# Substitutions in a minibinder against a RelE/ParE family toxin

The starting design is a helical, 93-residue minibinder that lies across a loop and the C-terminal region of its target, a type II toxin-antitoxin system RelE/ParE family toxin from Polyangium.

Target sequence: MRVELLSEARSELQAAAHWYDEQQPGLGDEFVGAVSRVIESVRKTPAAFPVWPGTEGGPTLIRRALVDRFPYAVAFEVHAECVLVLGIPHTRRHPLYWFKRAF

Starting binder: SADESLRELFRRLKEAVESGELTDDLEDDIFASSDIPFHLAMLILAFLLQVPFNPRVSRLAKRVLEKSRSTFASEPEVYDEVAEEIEEKERAQ

Binder helix 3 forms the middle of the interface. Its His39 sits against target Trp52, while Met42, Leu43, Ala46 and Phe47 cover a hydrophobic patch around target Phe99 and Phe103. Helix 1 follows the target loop from Glu56 to Pro59, and helix 5 meets target His94, Leu96 and Lys100.

All structures and outcomes here are model predictions, with no experimental test behind them. Each round is compared with the baseline, meaning the best design so far. Residues belong to the binder unless marked as the target's.

## Round 1: positions 14 and 85

With isoleucine in place of Lys14 and aspartate in place of Glu85, the design ranks higher and becomes the baseline. In helix 1, Ile14 keeps lysine's contact with target Phe103 and also reaches target Pro59, both good partners for a nonpolar side chain. The shorter Asp85 gives up a salt bridge to target Lys100. Isoleucine seems the likelier benefit, but the pairing leaves that open.

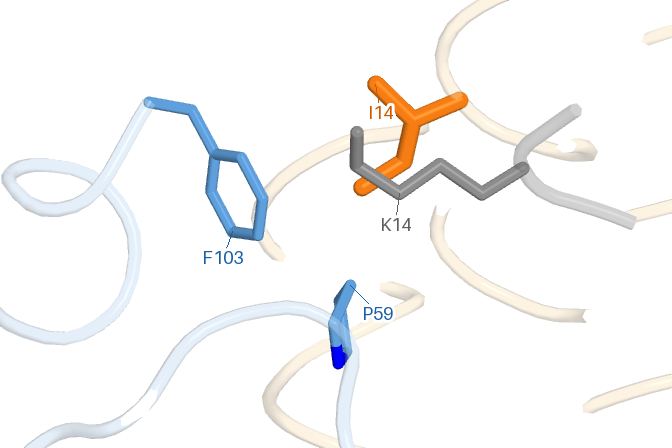
Isoleucine (orange) in place of Lys14 (gray), with target Pro59 and Phe103 in blue. Dashes in these pictures mark polar contacts in a single prediction; the description keeps to bonds found in a majority of the models.

## Round 2: positions 3 and 78

Arginine in place of Asp3 and serine in place of Val78 give a large predicted loss. Asp3 rests against target Glu56 and Gly57, whereas arginine finds no lasting partner, and neighboring helix 1 contacts slip too. In helix 5, the small serine keeps little of valine's contact with target His94. Either change could be responsible.

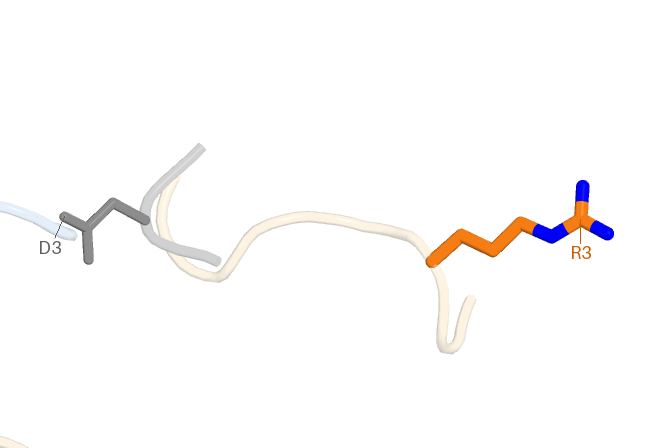
Arginine in place of Asp3, with the old binder overlaid on the new pose and no target residue near enough to show.

## Round 3: positions 3 and 45

Threonine in place of Asp3, together with phenylalanine in place of Leu45, ranks far lower. Position 3 again lets go of the target loop, while Leu6 loses target Gly57 and Arg7 loses target Pro59. Phe45 only grazes target Leu96, as leucine does, so its bulk adds little to the interface.

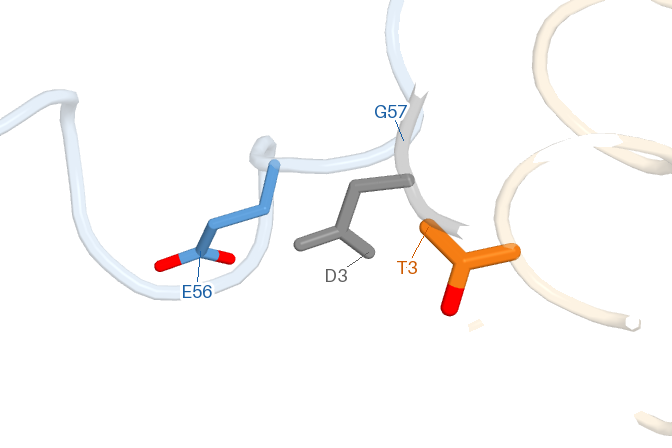
Threonine in place of Asp3, near target Glu56 and Gly57.

## Round 4: positions 45 and 85

Isoleucine in place of Leu45 and glutamate in place of Asp85 bring a predicted gain, and both carry forward. Returning to glutamate adds a methylene, restores the salt bridge to target Lys100 and brings contact with target Leu96. Ile45 stays at the margin. The extra reach is a plausible explanation, although isoleucine may also contribute.

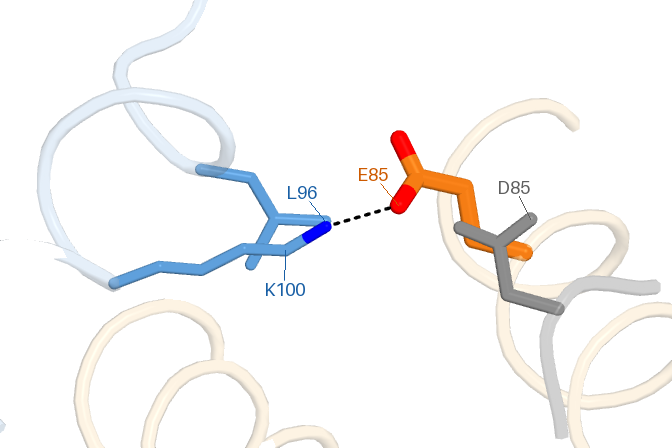
Glutamate in place of Asp85, with target Leu96 and Lys100.

## Round 5: position 10

Tryptophan in place of Phe10 makes the design more likely to bind, by the model, and joins the baseline. Both rings lie against target Pro59, so the contacts show no obvious cause. Aromatic faces pair well with proline, and the larger indole may cover it better.

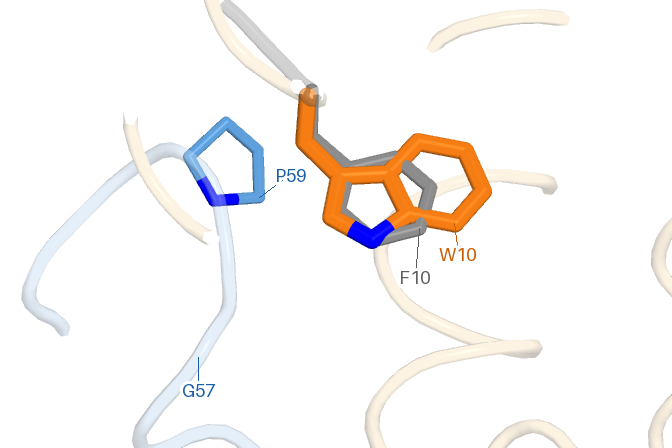
Tryptophan in place of Phe10, beside target Gly57 and Pro59.

## Round 6: position 47

Asparagine in place of Phe47 ranks far lower. This helix 3 position trades contact with target Phe103 for a hydrogen bond to target Thr60. Leu43 also loses target Phe103, and Ile44 loses target Pro59. The polar bond apparently cannot make up for a disrupted hydrophobic cluster.

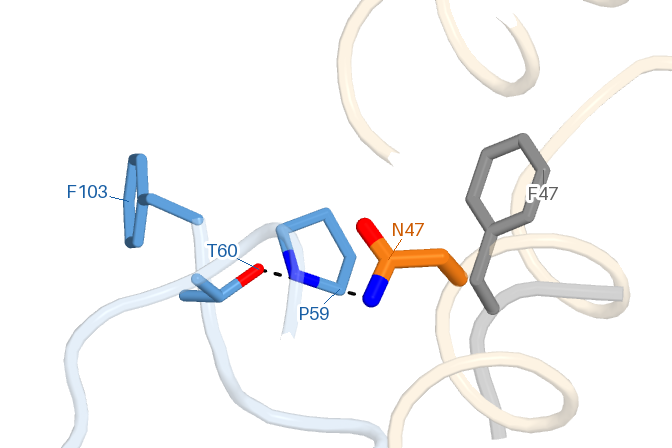
Asparagine in place of Phe47, with target Pro59, Thr60 and Phe103.

## Round 7: position 37

Alanine in place of Pro37 leaves the ranking about the same, so the baseline keeps proline. Either residue touches target Gly54 from the loop before helix 3, suggesting that this contact does not need proline's rigid ring.

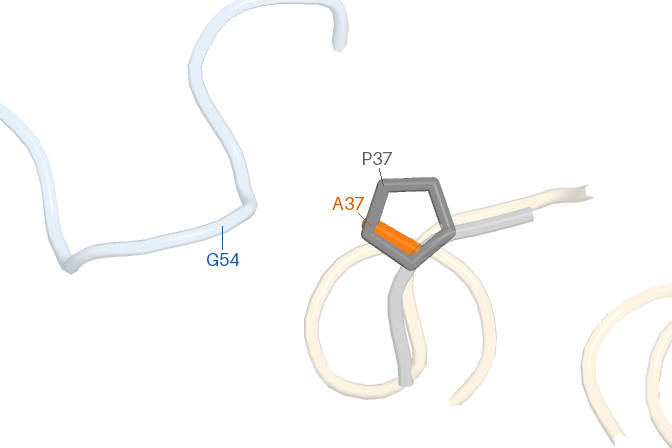
Alanine in place of Pro37, next to target Gly54.

## Round 8: positions 7 and 47

Aspartate in place of Arg7 and leucine in place of Phe47 produce a large predicted loss. Arg7 stretches along the target loop, hydrogen bonding to the backbone of target Glu56, Gly57 and Gly58. Aspartate is short, cannot donate side-chain hydrogen bonds and merely touches target Gly57. Trp10 also loses target Pro59. Leu47 still meets target Phe103, which points toward position 7 without isolating it.

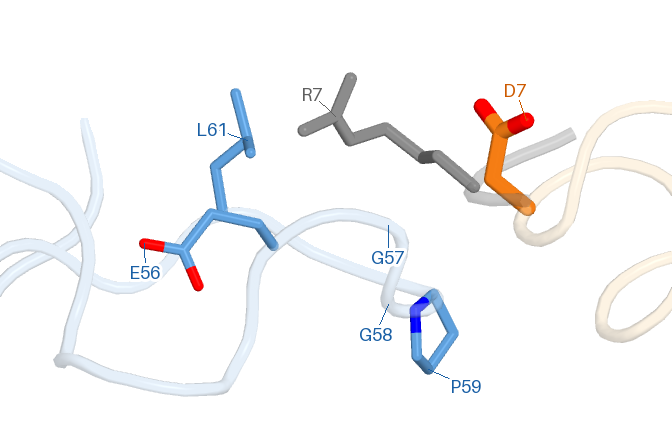
Aspartate in place of Arg7, along target Glu56 to Pro59 and Leu61.

## Round 9: position 81

With arginine in place of Glu81, the design is far less likely to bind, by the model. Glu81 hydrogen bonds to target His94 from helix 5, and a longer, positive side chain probably cannot fill that role. The variant cannot be placed reliably on the target, so its contacts are unknown.

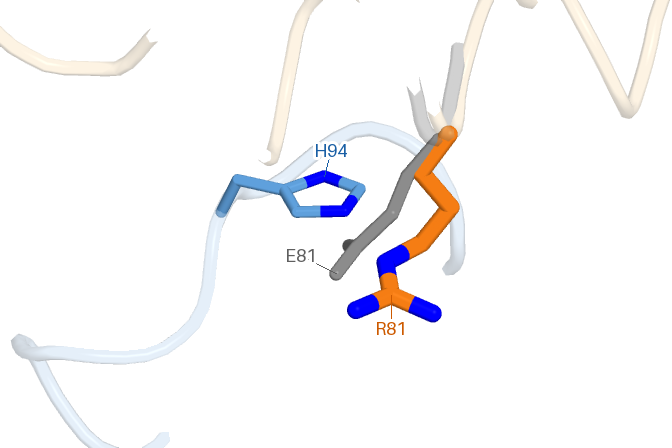
Arginine in place of Glu81 near target His94, with the variant overlaid on the baseline pose.

## Round 10: position 46

Leucine in place of Ala46 ranks far lower. Alanine nestles against target Phe99, Lys100 and Phe103, and leucine keeps these while adding target Leu96. However, helix 1 contacts rearrange, and Arg7 loses its backbone bond to target Gly57. Extra bulk at this central site may shift how the whole binder sits.

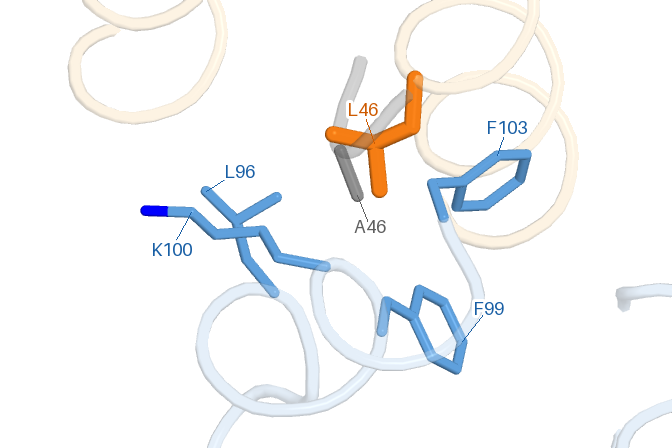
Leucine in place of Ala46, among target Leu96, Phe99, Lys100 and Phe103.

## Round 11: position 49

Tyrosine in place of Leu49 is a large predicted loss. Leucine only brushes target Lys100, and tyrosine does no more with target Leu96. Nearby, Gln50 loses target Lys100, Glu85 loses target Leu96, and Glu81 loses its bond to target His94. The ring seems to disturb its neighbors.

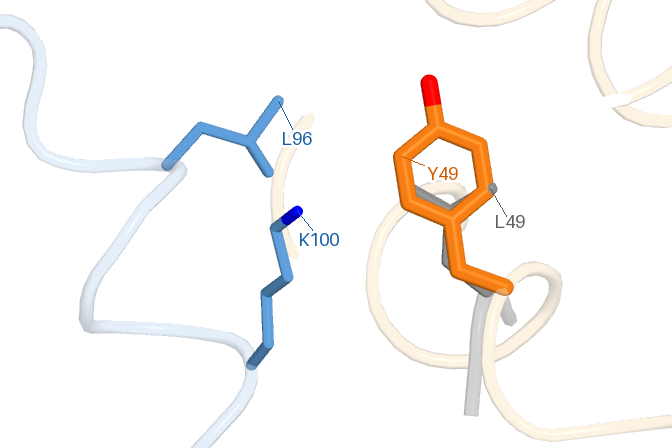
Tyrosine in place of Leu49, near target Leu96 and Lys100.

## Round 12: positions 40 and 85

Threonine in place of Leu40 and tyrosine in place of Glu85 rank about level with the baseline, and neither is kept. Thr40 retains the backbone bond to target Gly54 and adds another hydrogen bond there. Tyr85 touches target Leu96 but forfeits the salt bridge. These effects may cancel, or both may be small.

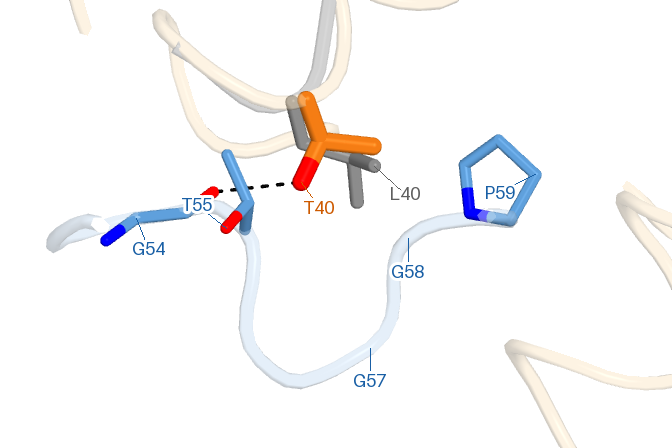
Threonine in place of Leu40, with target Gly54, Thr55 and Gly57 to Pro59.

## Round 13: positions 50 and 82

Histidine in place of Gln50, paired with leucine in place of Val82, ranks far lower. Position 50 leaves target Lys100 for target Phe103, bonding to its backbone, while Leu82 stays on target Leu96. Glu75 replaces Glu81 as the hydrogen bond partner of target His94. The new bonds may reflect a less favorable fit, caused by either substitution.

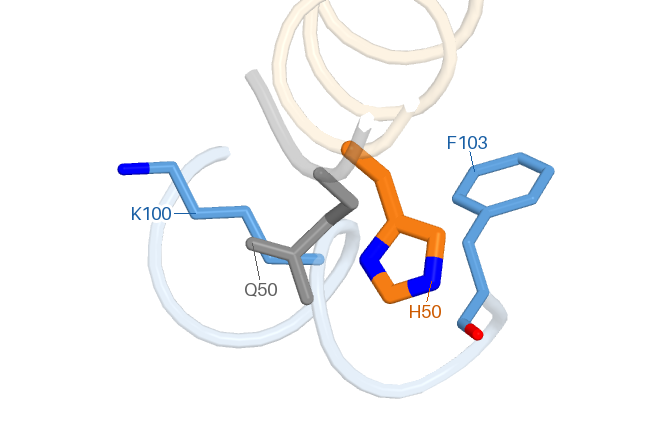
Histidine in place of Gln50, with target Lys100 and Phe103.

## Round 14: positions 11 and 50

Methionine in place of Arg11 and aspartate in place of Gln50 make binding much less likely, by the model. Methionine still touches target Pro59 but cannot reproduce arginine's hydrogen bond to its backbone. Asp50, despite its negative charge, contacts target Phe103 instead of target Lys100. Arg7 also loses its bond to target Glu56, so several causes are possible.

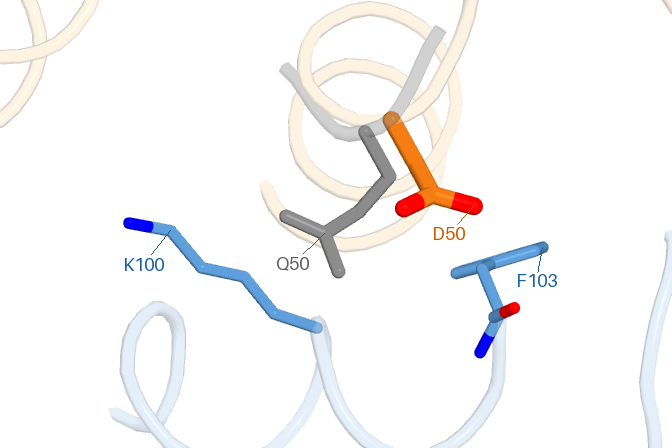
Aspartate in place of Gln50, with target Lys100 and Phe103.

## Round 15: positions 7 and 42

Glutamate in place of Arg7 and glutamine in place of Met42 give a large predicted loss. The modelled arrangement is too uncertain to read contacts from. In the baseline, Arg7 bonds to the target loop and Met42 lies among target His94, Pro95, Leu96 and Phe99. Removing hydrogen bond donors and making a largely hydrophobic site polar could both hurt.

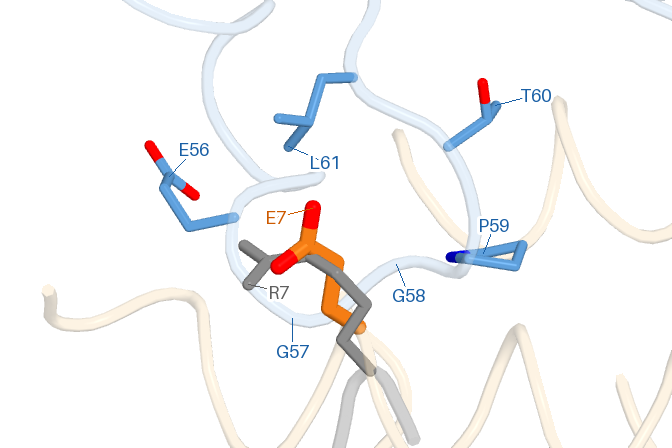
Glutamate in place of Arg7 beside target Glu56 to Leu61, with the variant overlaid on the baseline pose.

## Round 16: positions 7 and 50

With valine in place of Arg7 and methionine in place of Gln50, the design ranks far lower. Valine touches target Gly57 without arginine's hydrogen bonds, and Asp3, Leu6 and Trp10 lose loop contacts. Met50 keeps target Lys100 and adds target Phe103. Since valine is neutral, the recurring problem may be the loss of arginine's reach and bonding more than the arrival of a negative charge.

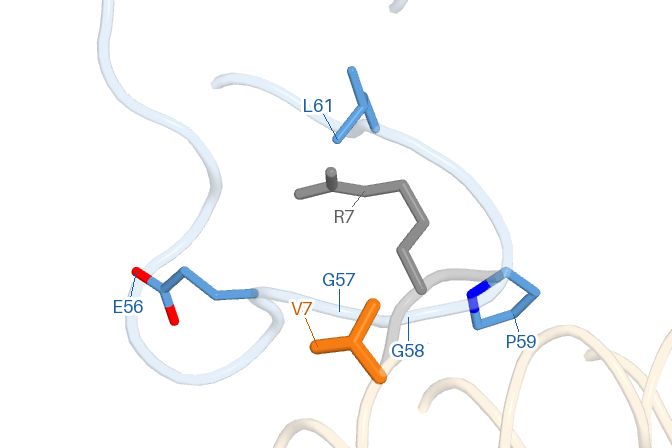
Valine in place of Arg7, along target Glu56 to Pro59 and Leu61.

## Round 17: position 47

Tyrosine in place of Phe47 makes little predicted difference and is not kept. The ring still meets target Phe103, although Ala46 loses that contact. Set against asparagine, this suggests that a polar group is tolerated if the hydrophobic surface remains.

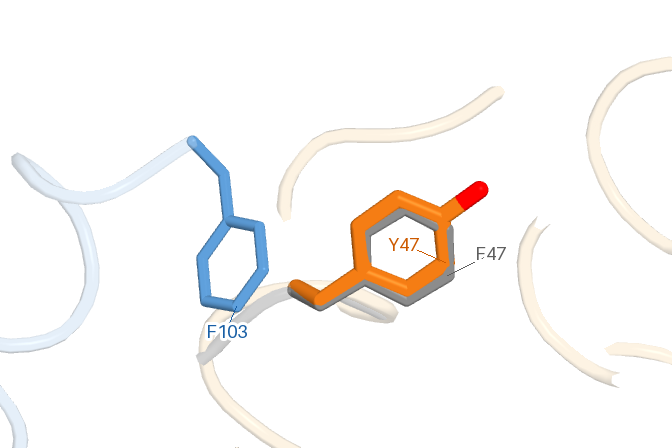
Tyrosine in place of Phe47, beside target Phe103.

## Round 18: positions 3 and 49

Tyrosine in place of Asp3 and glutamine in place of Leu49 rank lower. Tyr3 keeps target Glu56 and adds target Gly57, and Gln49 gains a hydrogen bond to target Lys100. These contacts do not explain the loss.

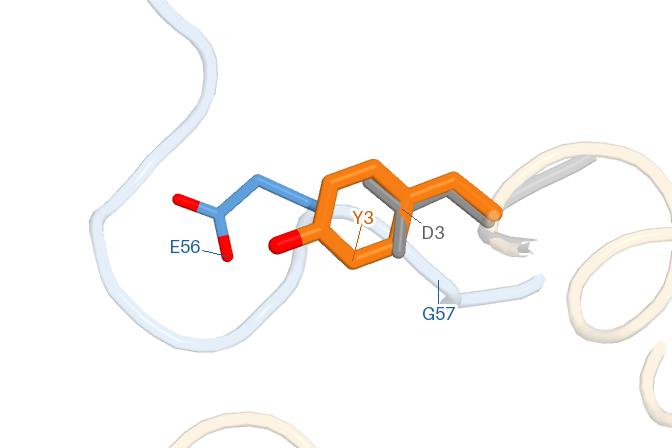
Tyrosine in place of Asp3, with target Glu56 and Gly57.

## Round 19: positions 49 and 78

Methionine in place of Leu49 and aspartate in place of Val78 leave the ranking essentially unchanged, and the baseline stands. Flexible Met49 settles against target Lys100, while Asp78 preserves contact with target His94. Both sites appear to allow some variation, at least in combination.

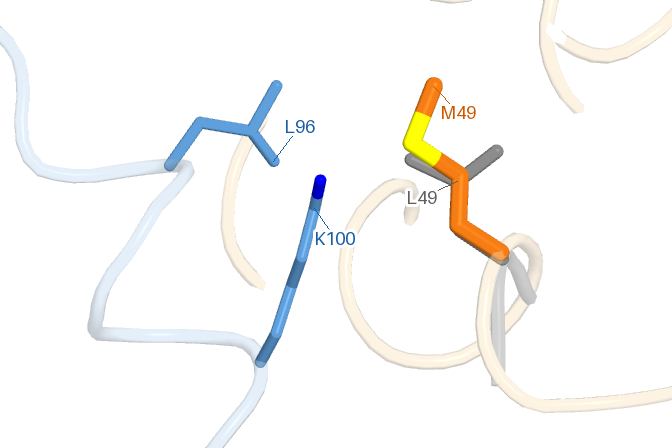
Methionine in place of Leu49, near target Leu96 and Lys100.

## The resulting design

The best design is the baseline from round 5, which ranks far higher than the start and has a confidently predicted interface. It carries tryptophan in place of Phe10 and isoleucine in place of both Lys14 and Leu45, with Glu85 restored.

Final binder: SADESLRELWRRLIEAVESGELTDDLEDDIFASSDIPFHLAMLIIAFLLQVPFNPRVSRLAKRVLEKSRSTFASEPEVYDEVAEEIEEKERAQ

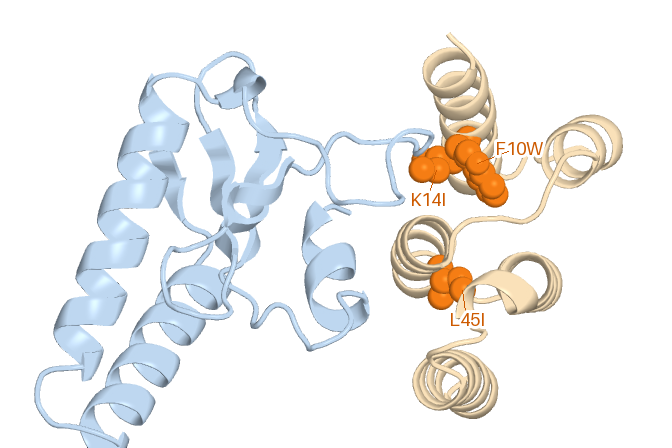
The final complex, with the target pale blue, the binder pale orange and side chains that differ from the start as orange spheres.

## What this target wants from a binder

Along the target's glycine-rich loop, the predictions favor long hydrogen bond donors, Arg7 and Arg11, with Trp10 and Ile14 supplying nonpolar surface against target Pro59. Of these, only tryptophan's benefit is isolated.

In the center, they favor hydrophobic Met42 and Leu43, a small residue at 46, and phenylalanine or tyrosine at 47, together covering target Phe99 and Phe103. His39 also contacts the target here but is never varied. On helix 5, they favor Glu81 facing target His94. Glu85 reaches target Lys100, although that salt bridge appears dispensable alongside Thr40.

The clearest things to avoid are leucine at 46, asparagine at 47, tyrosine at 49 and arginine at 81, each a large predicted loss by itself. Every variant replacing Asp3, Arg7 or Gln50 also ranks lower, always with a second substitution present, so the predictions more cautiously favor keeping those residues.